A Helical Minibinder for a Loop Surface on a DUF3347 Protein

How does a rigid helix take hold of a surface made mostly of loops? That was the problem posed by this site on a DUF3347 domain-containing protein from Marivirga. Methionines, a proline and a phenylalanine lay among lysines, asparagines and exposed backbone, so a binder had to cover nonpolar groups without stranding their polar neighbors. Nothing was tested at the bench, and all structures and effects on binding here came from computation.

The target sequence was: MRIQILTVAVCLTSILFSSCNTQSSEQKSETAVDSEVSVTDDGAQNLKAGTVSKEQLEGMLSAYFNIKNALVDTHAENAKSATNELIKHISDGMHSIQEVAKKIQERETIDQIREDFEVLSQDIYKLIKENPEVEKETVYKQYCPMALDNKGAFWLSNQEEIKNPYFGNKMLKCGKVQEKL

The starting minibinder, 93 residues long, was: QDFYFYLDILESFREQYDPEESLELFEMFFESFLEFVEENGSPELRDEFIRLFEKFKRKFYYYEKHPEKMKEFFEEFRREFKKFLYKFEKALQ

Folding the sequences together gives this model.
Amino acid sequence: MRIQILTVAVCLTSILFSSCNTQSSEQKSETAVDSEVSVTDDGAQNLKAGTVSKEQLEGMLSAYFNIKNALVDTHAENAKSATNELIKHISDGMHSIQEVAKKIQERETIDQIREDFEVLSQDIYKLIKENPEVEKETVYKQYCPMALDNKGAFWLSNQEEIKNPYFGNKMLKCGKVQEKL
Amino acid sequence: QDFYFYLDILESFREQYDPEESLELFEMFFESFLEFVEENGSPELRDEFIRLFEKFKRKFYYYEKHPEKMKEFFEEFRREFKKFLYKFEKALQ
Repeated sequence: MRIQILTVAVCLTSILFSSCNTQSSEQKSETAVDSEVSVTDDGAQNLKAGTVSKEQLEGMLSAYFNIKNALVDTHAENAKSATNELIKHISDGMHSIQEVAKKIQERETIDQIREDFEVLSQDIYKLIKENPEVEKETVYKQYCPMALDNKGAFWLSNQEEIKNPYFGNKMLKCGKVQEKL
Repeated sequence: QDFYFYLDILESFREQYDPEESLELFEMFFESFLEFVEENGSPELRDEFIRLFEKFKRKFYYYEKHPEKMKEFFEEFRREFKKFLYKFEKALQ
């Protein structure tokens, strides 16, 4: 009985960045400035609409799904190997993806890799949403409210069937499809 | 939002025979769904769900010395939770 607790309600404000308020975080960068690339200011700046090729996106997704499947199987070394494949496909300007991929390589436990995988999933999701005209296979955004100590987390899959990468066999079917991309 | 997928989560528990891990997962399940009930339900439904969970938490104590019965425990909880979900869904209509 050592776990008492409750609450981990995760409602993090963490982010509610404002789905739209980005209108200006410090304002003048009211990035509404289309002249520059719309995406964030660092790695994502090189990811304007139409700048990611179909071939590049396909390679990144294939490697991402291999990472996900390794985590479903609770295979830390396979997840790291698939992350090496991902790195081969990312551009020098994709700083956030590159940073999280390097962190995954340095992790000692599967749980640490799963924490970073959530960040990677966010980055890949953002890449897809910012490049809607690039052809790709159907991708499902899937979500489990119990992932990461009940914070909730999503991942992406090319299969509609739920196989949870944050729990593996402990709760393989925890999830639901939130969005079809 | 289809909250019935919480029944699918419980199916994964049927393969768990380690009492300590089973209790941890059961408590995490309670906390996750309680938050959903608090956001979307009524105080009466919240209290009913708490009573359901406390009933099964007490039953868990009797089952933890008998890991071969843990499958029966989770099957029973799943049936009662499904009844609660049906009541909860009707209240939202």

Along the binder's first helix, Phe5 lay against the target's Pro145, Gly175 and Lys176, Tyr6 against Pro145, and Ile9 against Met146 and Cys174. The binder's Ser12, Phe13 and Leu25 gathered around the target's Met171, while its Met28 and Phe29, on the second helix, met Phe167 and Met146 respectively. A script chose the substitutions, and each variant was compared with the template, meaning the best design up to that point.

The first variant changed tyrosine 6 to lysine and glutamate 27 to lysine, and predicted binding was greatly reduced. No reliable pose emerged. Tyr6 had rested on the target's Pro145, whereas Glu27 had no steady partner. Aromatic rings stack well on proline, so trading the ring for a flexible, charged chain was the likelier cause, although the charge reversal at 27 could have contributed.

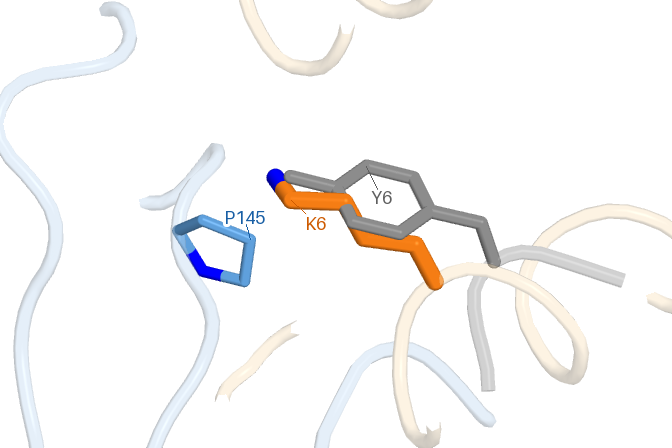
Tyrosine 6 to lysine beside the target's Pro145, with the variant laid onto the earlier pose, the old side chain gray, the new one orange and target residues blue. Each close-up shows one of several predicted models, with close polar atoms joined by dashes; the description keeps to bonds found in a majority of the models.

Changing glutamate 20 to glutamine and glutamate 35 to isoleucine was predicted to be neutral. Neither position engaged the target steadily, before or after. The pose moved, but these two negative charges appeared dispensable.

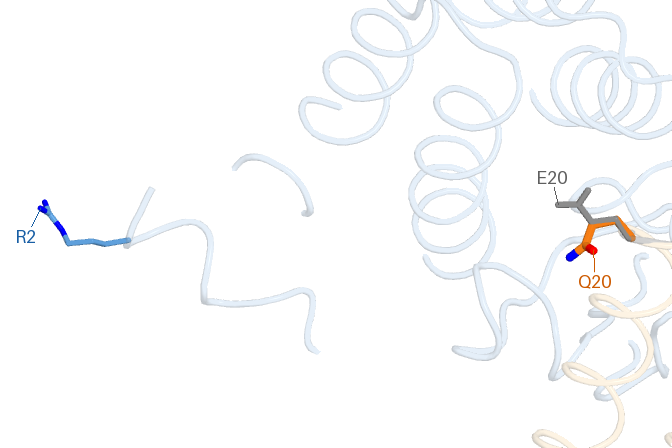
Glutamate 20 to glutamine, shown with the target's Arg2.

Leucine 25 to alanine, with glutamate 27 to isoleucine, was disfavored by the calculation. Leu25 had pressed against the target's Met171, but alanine only grazed that residue and Lys170, and position 27 stayed out of contact. The binder shifted and picked up interactions along its first helix, including a salt bridge from Asp8 to the target's Lys176. It also lost Ser12's packing on Met171 and the hydrogen bond from Met28's backbone to the target's Asn150. Poorer cover for Met171 plausibly outweighed the gains.

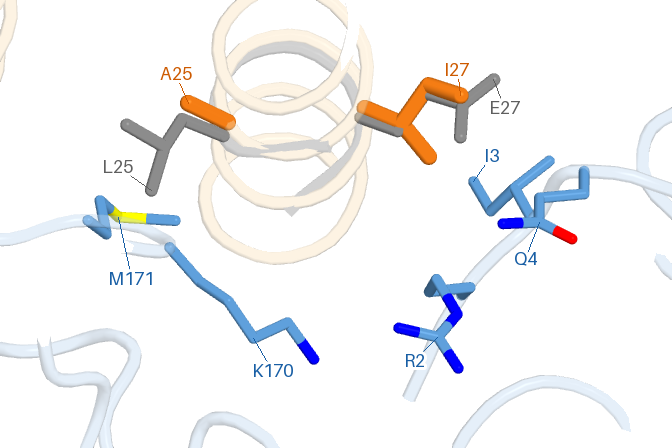
Leucine 25 to alanine and glutamate 27 to isoleucine, with the old binder laid onto the new pose and the target's Arg2, Ile3, Gln4, Lys170 and Met171 drawn.

Next came methionine 28 to serine and glutamate 35 to tyrosine, a pair predicted to be strongly deleterious. The binder could no longer be placed with confidence. Serine could in principle have kept the backbone hydrogen bond to the target's Asn150, but it was too short and polar to replace methionine against Phe167. Since Glu35 had held no steady contact, suspicion fell mainly on position 28.

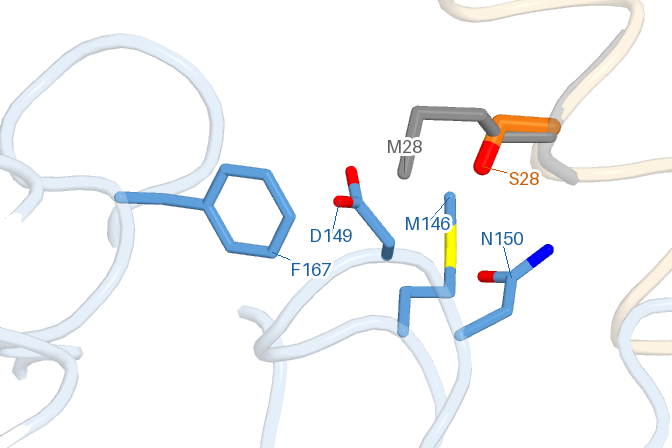
Methionine 28 to serine, laid onto the earlier pose among the target's Met146, Asp149, Asn150 and Phe167.

With serine 12 changed to glutamine and glutamate 35 to phenylalanine, predicted binding was essentially unchanged. Ser12 had hydrogen-bonded to the target backbone at Leu172 and Lys173. The longer glutamine bonded at Asn169 and Leu172 instead and still touched Met171, while Phe35 found the target's Phe17. In the shifted pose the binder's Phe29 left Met146, its Ser32 arrived there, and its Ile9 and Phe36 gained contacts. It looked like an even exchange, and the template stayed.

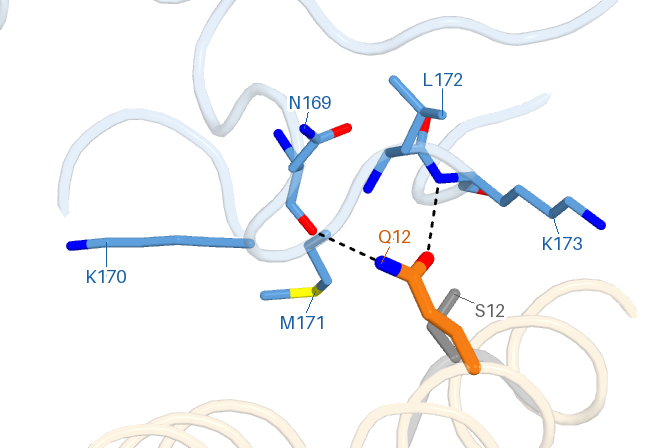
Serine 12 to glutamine beside target residues Asn169 through Lys173, with the old binder laid onto the new pose.

Glutamine 1 to glutamate and tyrosine 6 to aspartate were heavily disfavored by the calculation. No dependable pose was found. Gln1 had no lasting contact to lose, but Tyr6 again gave up its place on the target's Pro145. Charges of both signs had now accompanied a large predicted loss at position 6, which suggested that the ring mattered, though neither substitution was tried alone.

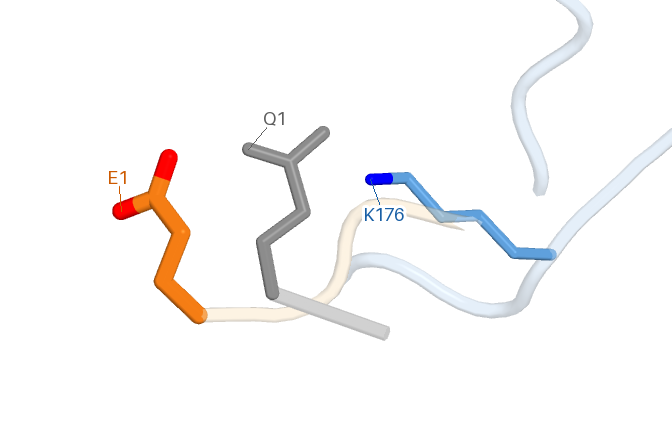
Glutamine 1 to glutamate near the target's Lys176, with the variant laid onto the earlier pose.

Phenylalanine 5 to isoleucine, together with methionine 28 to leucine, left predicted binding about where it was. Isoleucine kept the contacts with the target's Pro145, Gly175 and Lys176. Leucine retained Phe167 and the backbone bond to Asn150, and added packing on Met146, Asp149 and Asn150. The binder's Asp2 also formed a salt bridge with Lys176, and its Ile9 reached Pro145. Both hydrophobic swaps seemed tolerable, but the extra contacts brought no net benefit and neither was kept.

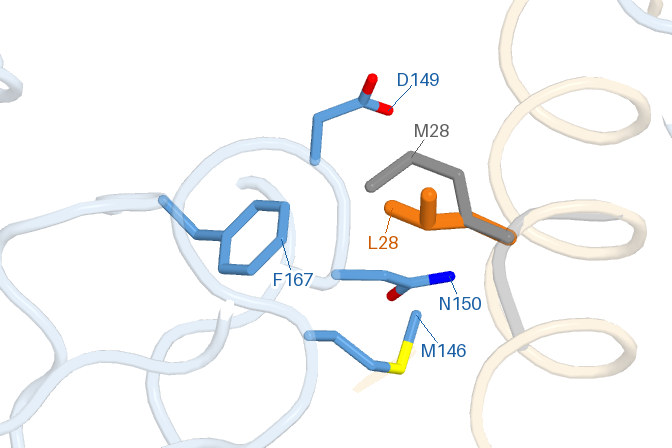
Methionine 28 to leucine among the target's Met146, Asp149, Asn150 and Phe167, with the old binder laid onto the new pose.

When aspartate 8 became phenylalanine and phenylalanine 29 became lysine, predicted binding fell sharply. The complex had no trustworthy pose. Asp8 had only brushed the target's Lys173, while Phe29 had covered Met146. An ammonium group is a poor neighbor for a methionine side chain, but removing an acid near a target lysine might also have been costly.

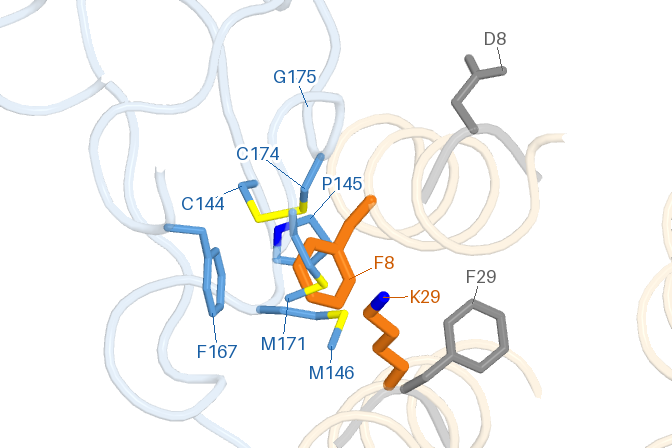
Phenylalanine 29 to lysine and aspartate 8 to phenylalanine, laid onto the earlier pose with the target's Cys144, Pro145, Met146, Phe167, Met171, Cys174 and Gly175.

Another variant changed glutamine 16 to tyrosine and glutamate 35 to arginine, and predicted binding was improved. Gln16 had hydrogen-bonded to the backbone of the target's Lys170. In the adjusted pose, tyrosine lay against Asn169 and Lys170, and an aromatic face suits the long hydrocarbon stem of lysine. Arg35 reached the target backbone at Asn150, donating a hydrogen bond that glutamate could not supply. Either could have produced the gain, and both entered the new template.

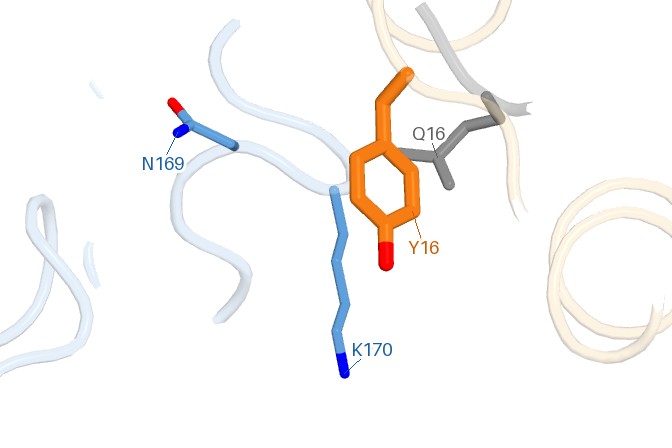
Glutamine 16 to tyrosine beside the target's Asn169 and Lys170, with the old binder laid onto the new pose.

On that template, phenylalanine 5 to asparagine and phenylalanine 13 to glutamate were predicted to be severely deleterious. No convincing pose remained. Phe5 had covered the target's Pro145, Gly175 and Lys176, and Phe13 had covered Met171. Polar groups at both places probably made it costly to exclude water, although their separate shares could not be told.

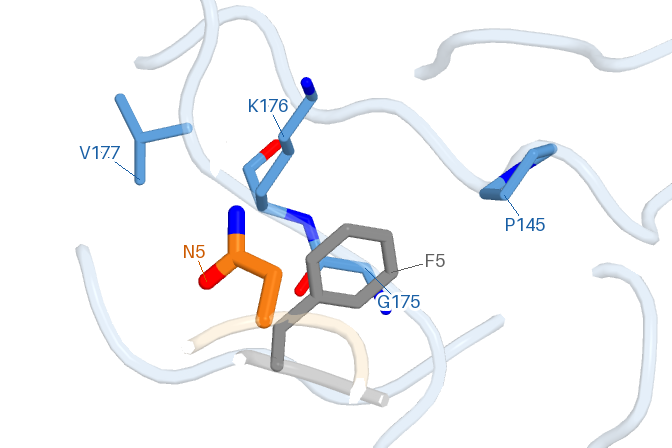
Phenylalanine 5 to asparagine, laid onto the earlier pose with the target's Pro145, Gly175, Lys176 and Val177.

Isoleucine 9 to alanine, combined with methionine 28 to leucine, was favored by the calculation. Ile9 had touched the target's Met146 and Cys174, while alanine touched Met171 and Cys174. Leu28 kept Phe167 and the backbone bond to Asn150 and added packing on Asp149 and Asn150. As the binder resettled, its Tyr6 gained Met146 and its Leu25 gained Phe167. The smaller residue at 9 may have let the helices seat better. Leu28 had been part of a neutral pair earlier, but with another partner and template, so the credit could not be divided. Both substitutions were carried into the template.

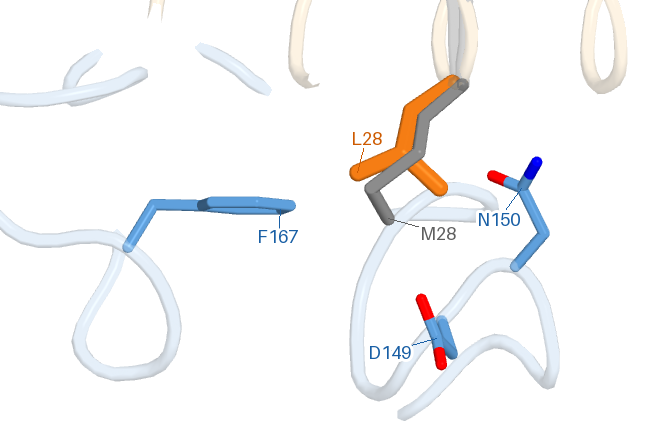
Methionine 28 to leucine beside the target's Asp149, Asn150 and Phe167, with the old binder laid onto the new pose.

Aspartate 8 to leucine and alanine 9 to glutamine then reduced predicted binding by a wide margin. Position 8 still only skimmed the target's Lys173. Gln9 hydrogen-bonded to the backbone of Cys174 but gave up Met171, and the pose moved. Despite some new contacts, the binder's Phe5 lost Lys176, its Tyr6 lost Met146, and its Ser12 lost the bond to Leu172. A long polar side chain at 9 seemed to unsettle its neighbors, though a cost from removing Asp8 remained possible.

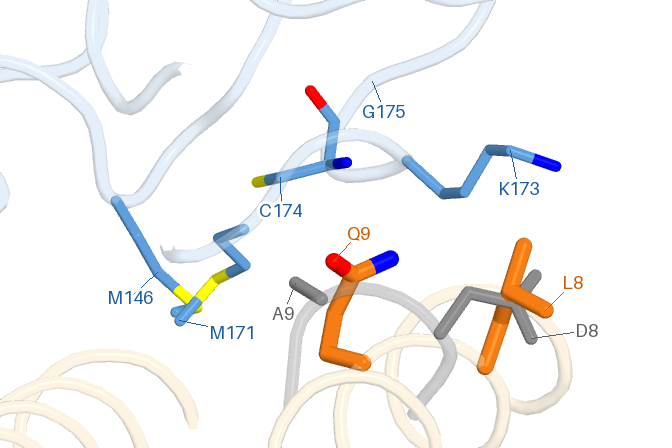
Alanine 9 to glutamine and aspartate 8 to leucine, with the target's Met146, Met171, Lys173, Cys174 and Gly175.

The calculation disfavored phenylalanine 5 to isoleucine paired with serine 12 to glutamine. Ile5 met the same target residues as before. Gln12 packed against Asn169, Met171 and Leu172, but exchanged serine's backbone bonds at Leu172 and Lys173 for one at Asn169. Each substitution had appeared in a neutral variant of the starting design, so the newer template was perhaps less accommodating, with position 12 showing the clearer disturbance.

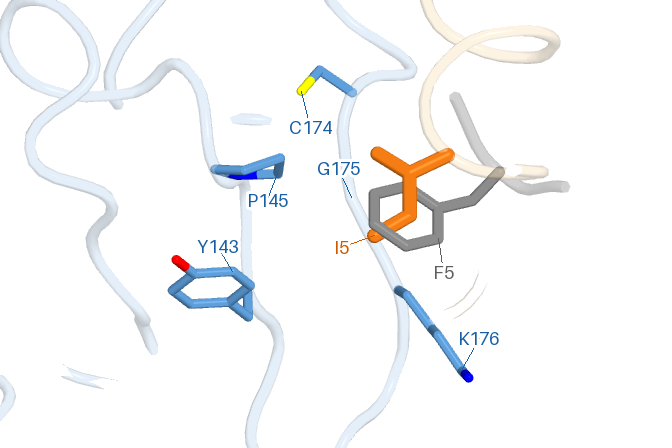
Phenylalanine 5 to isoleucine, with the target's Tyr143, Pro145, Cys174, Gly175 and Lys176.

Predicted binding was reduced by phenylalanine 5 to threonine and arginine 35 to glycine. The short threonine kept only the target's Gly175, leaving Pro145 and Lys176, and glycine could not make arginine's bond to Asn150. Glycine also tends to weaken a helix. In the altered pose, the binder's Ser12 gained packing on Lys173, but its Phe13 came off Met171. Both substitutions removed interactions, so either could have been responsible.

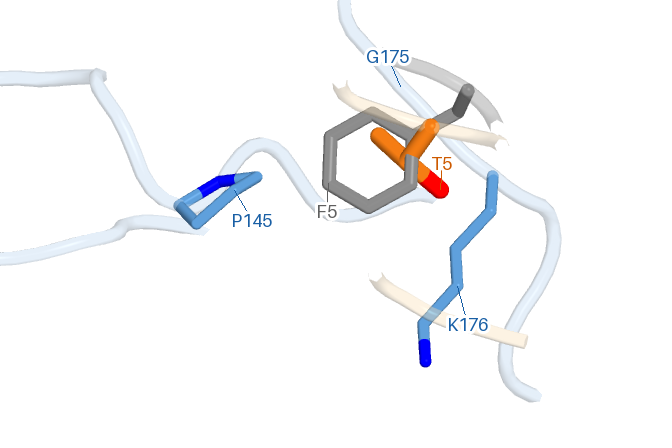
Phenylalanine 5 to threonine beside the target's Pro145, Gly175 and Lys176, with the old binder laid onto the new pose.

Serine 12 to glutamine, with leucine 28 returned to methionine, was predicted to be deleterious. The pose shifted, yet methionine preserved leucine's contacts. Gln12 merely rested on the target's Leu172, losing both the backbone hydrogen bonds and the packing on Met171. This again suggested that serine fitted the present template better, without excluding a subtler advantage for leucine at 28.

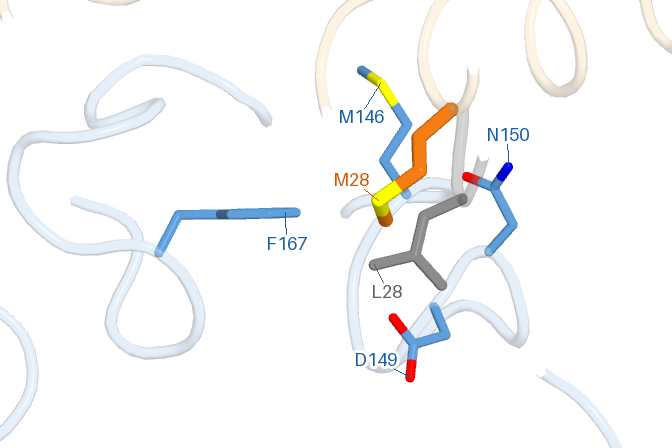
Leucine 28 to methionine, with the target's Met146, Asp149, Asn150 and Phe167.

The best design overall therefore carried isoleucine 9 to alanine, glutamine 16 to tyrosine, methionine 28 to leucine and glutamate 35 to arginine. Its predicted binding was greatly improved over the start, and its interface was modelled with confidence.

Its sequence was: QDFYFYLDALESFREYYDPEESLELFELFFESFLRFVEENGSPELRDEFIRLFEKFKRKFYYYEKHPEKMKEFFEEFRREFKKFLYKFEKALQ

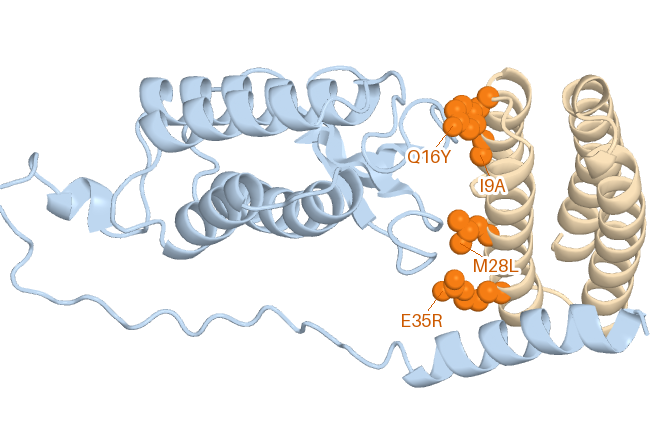
The whole final complex, with the target pale blue, the binder pale orange and the side chains that differ from the start as orange spheres.

So what did this target want? With the caution that substitutions always came in pairs, the predictions favored hydrophobic cover for its nonpolar loop residues. That meant a large nonpolar side chain at binder position 5 over Pro145 and Gly175, aromatic rings at 6 and 29 on Met146 and at 13 on Met171, and leucines at 25 and 28 against Phe167. Among these they favored small residues, with alanine at 9 against Met171 and Cys174, and serine at 12 bonding to the backbone of Leu172 and Lys173.

Around that center, the best predicted design placed Tyr16 on the target's Lys170, kept Glu21 in a salt bridge with the same lysine, and used Arg35 to reach the backbone of Asn150. The predictions argued against charged or small polar residues at binder positions 5, 6, 13, 28 and 29, against shortening Leu25, and against glutamine at 9 or, once the other substitutions were in place, at 12.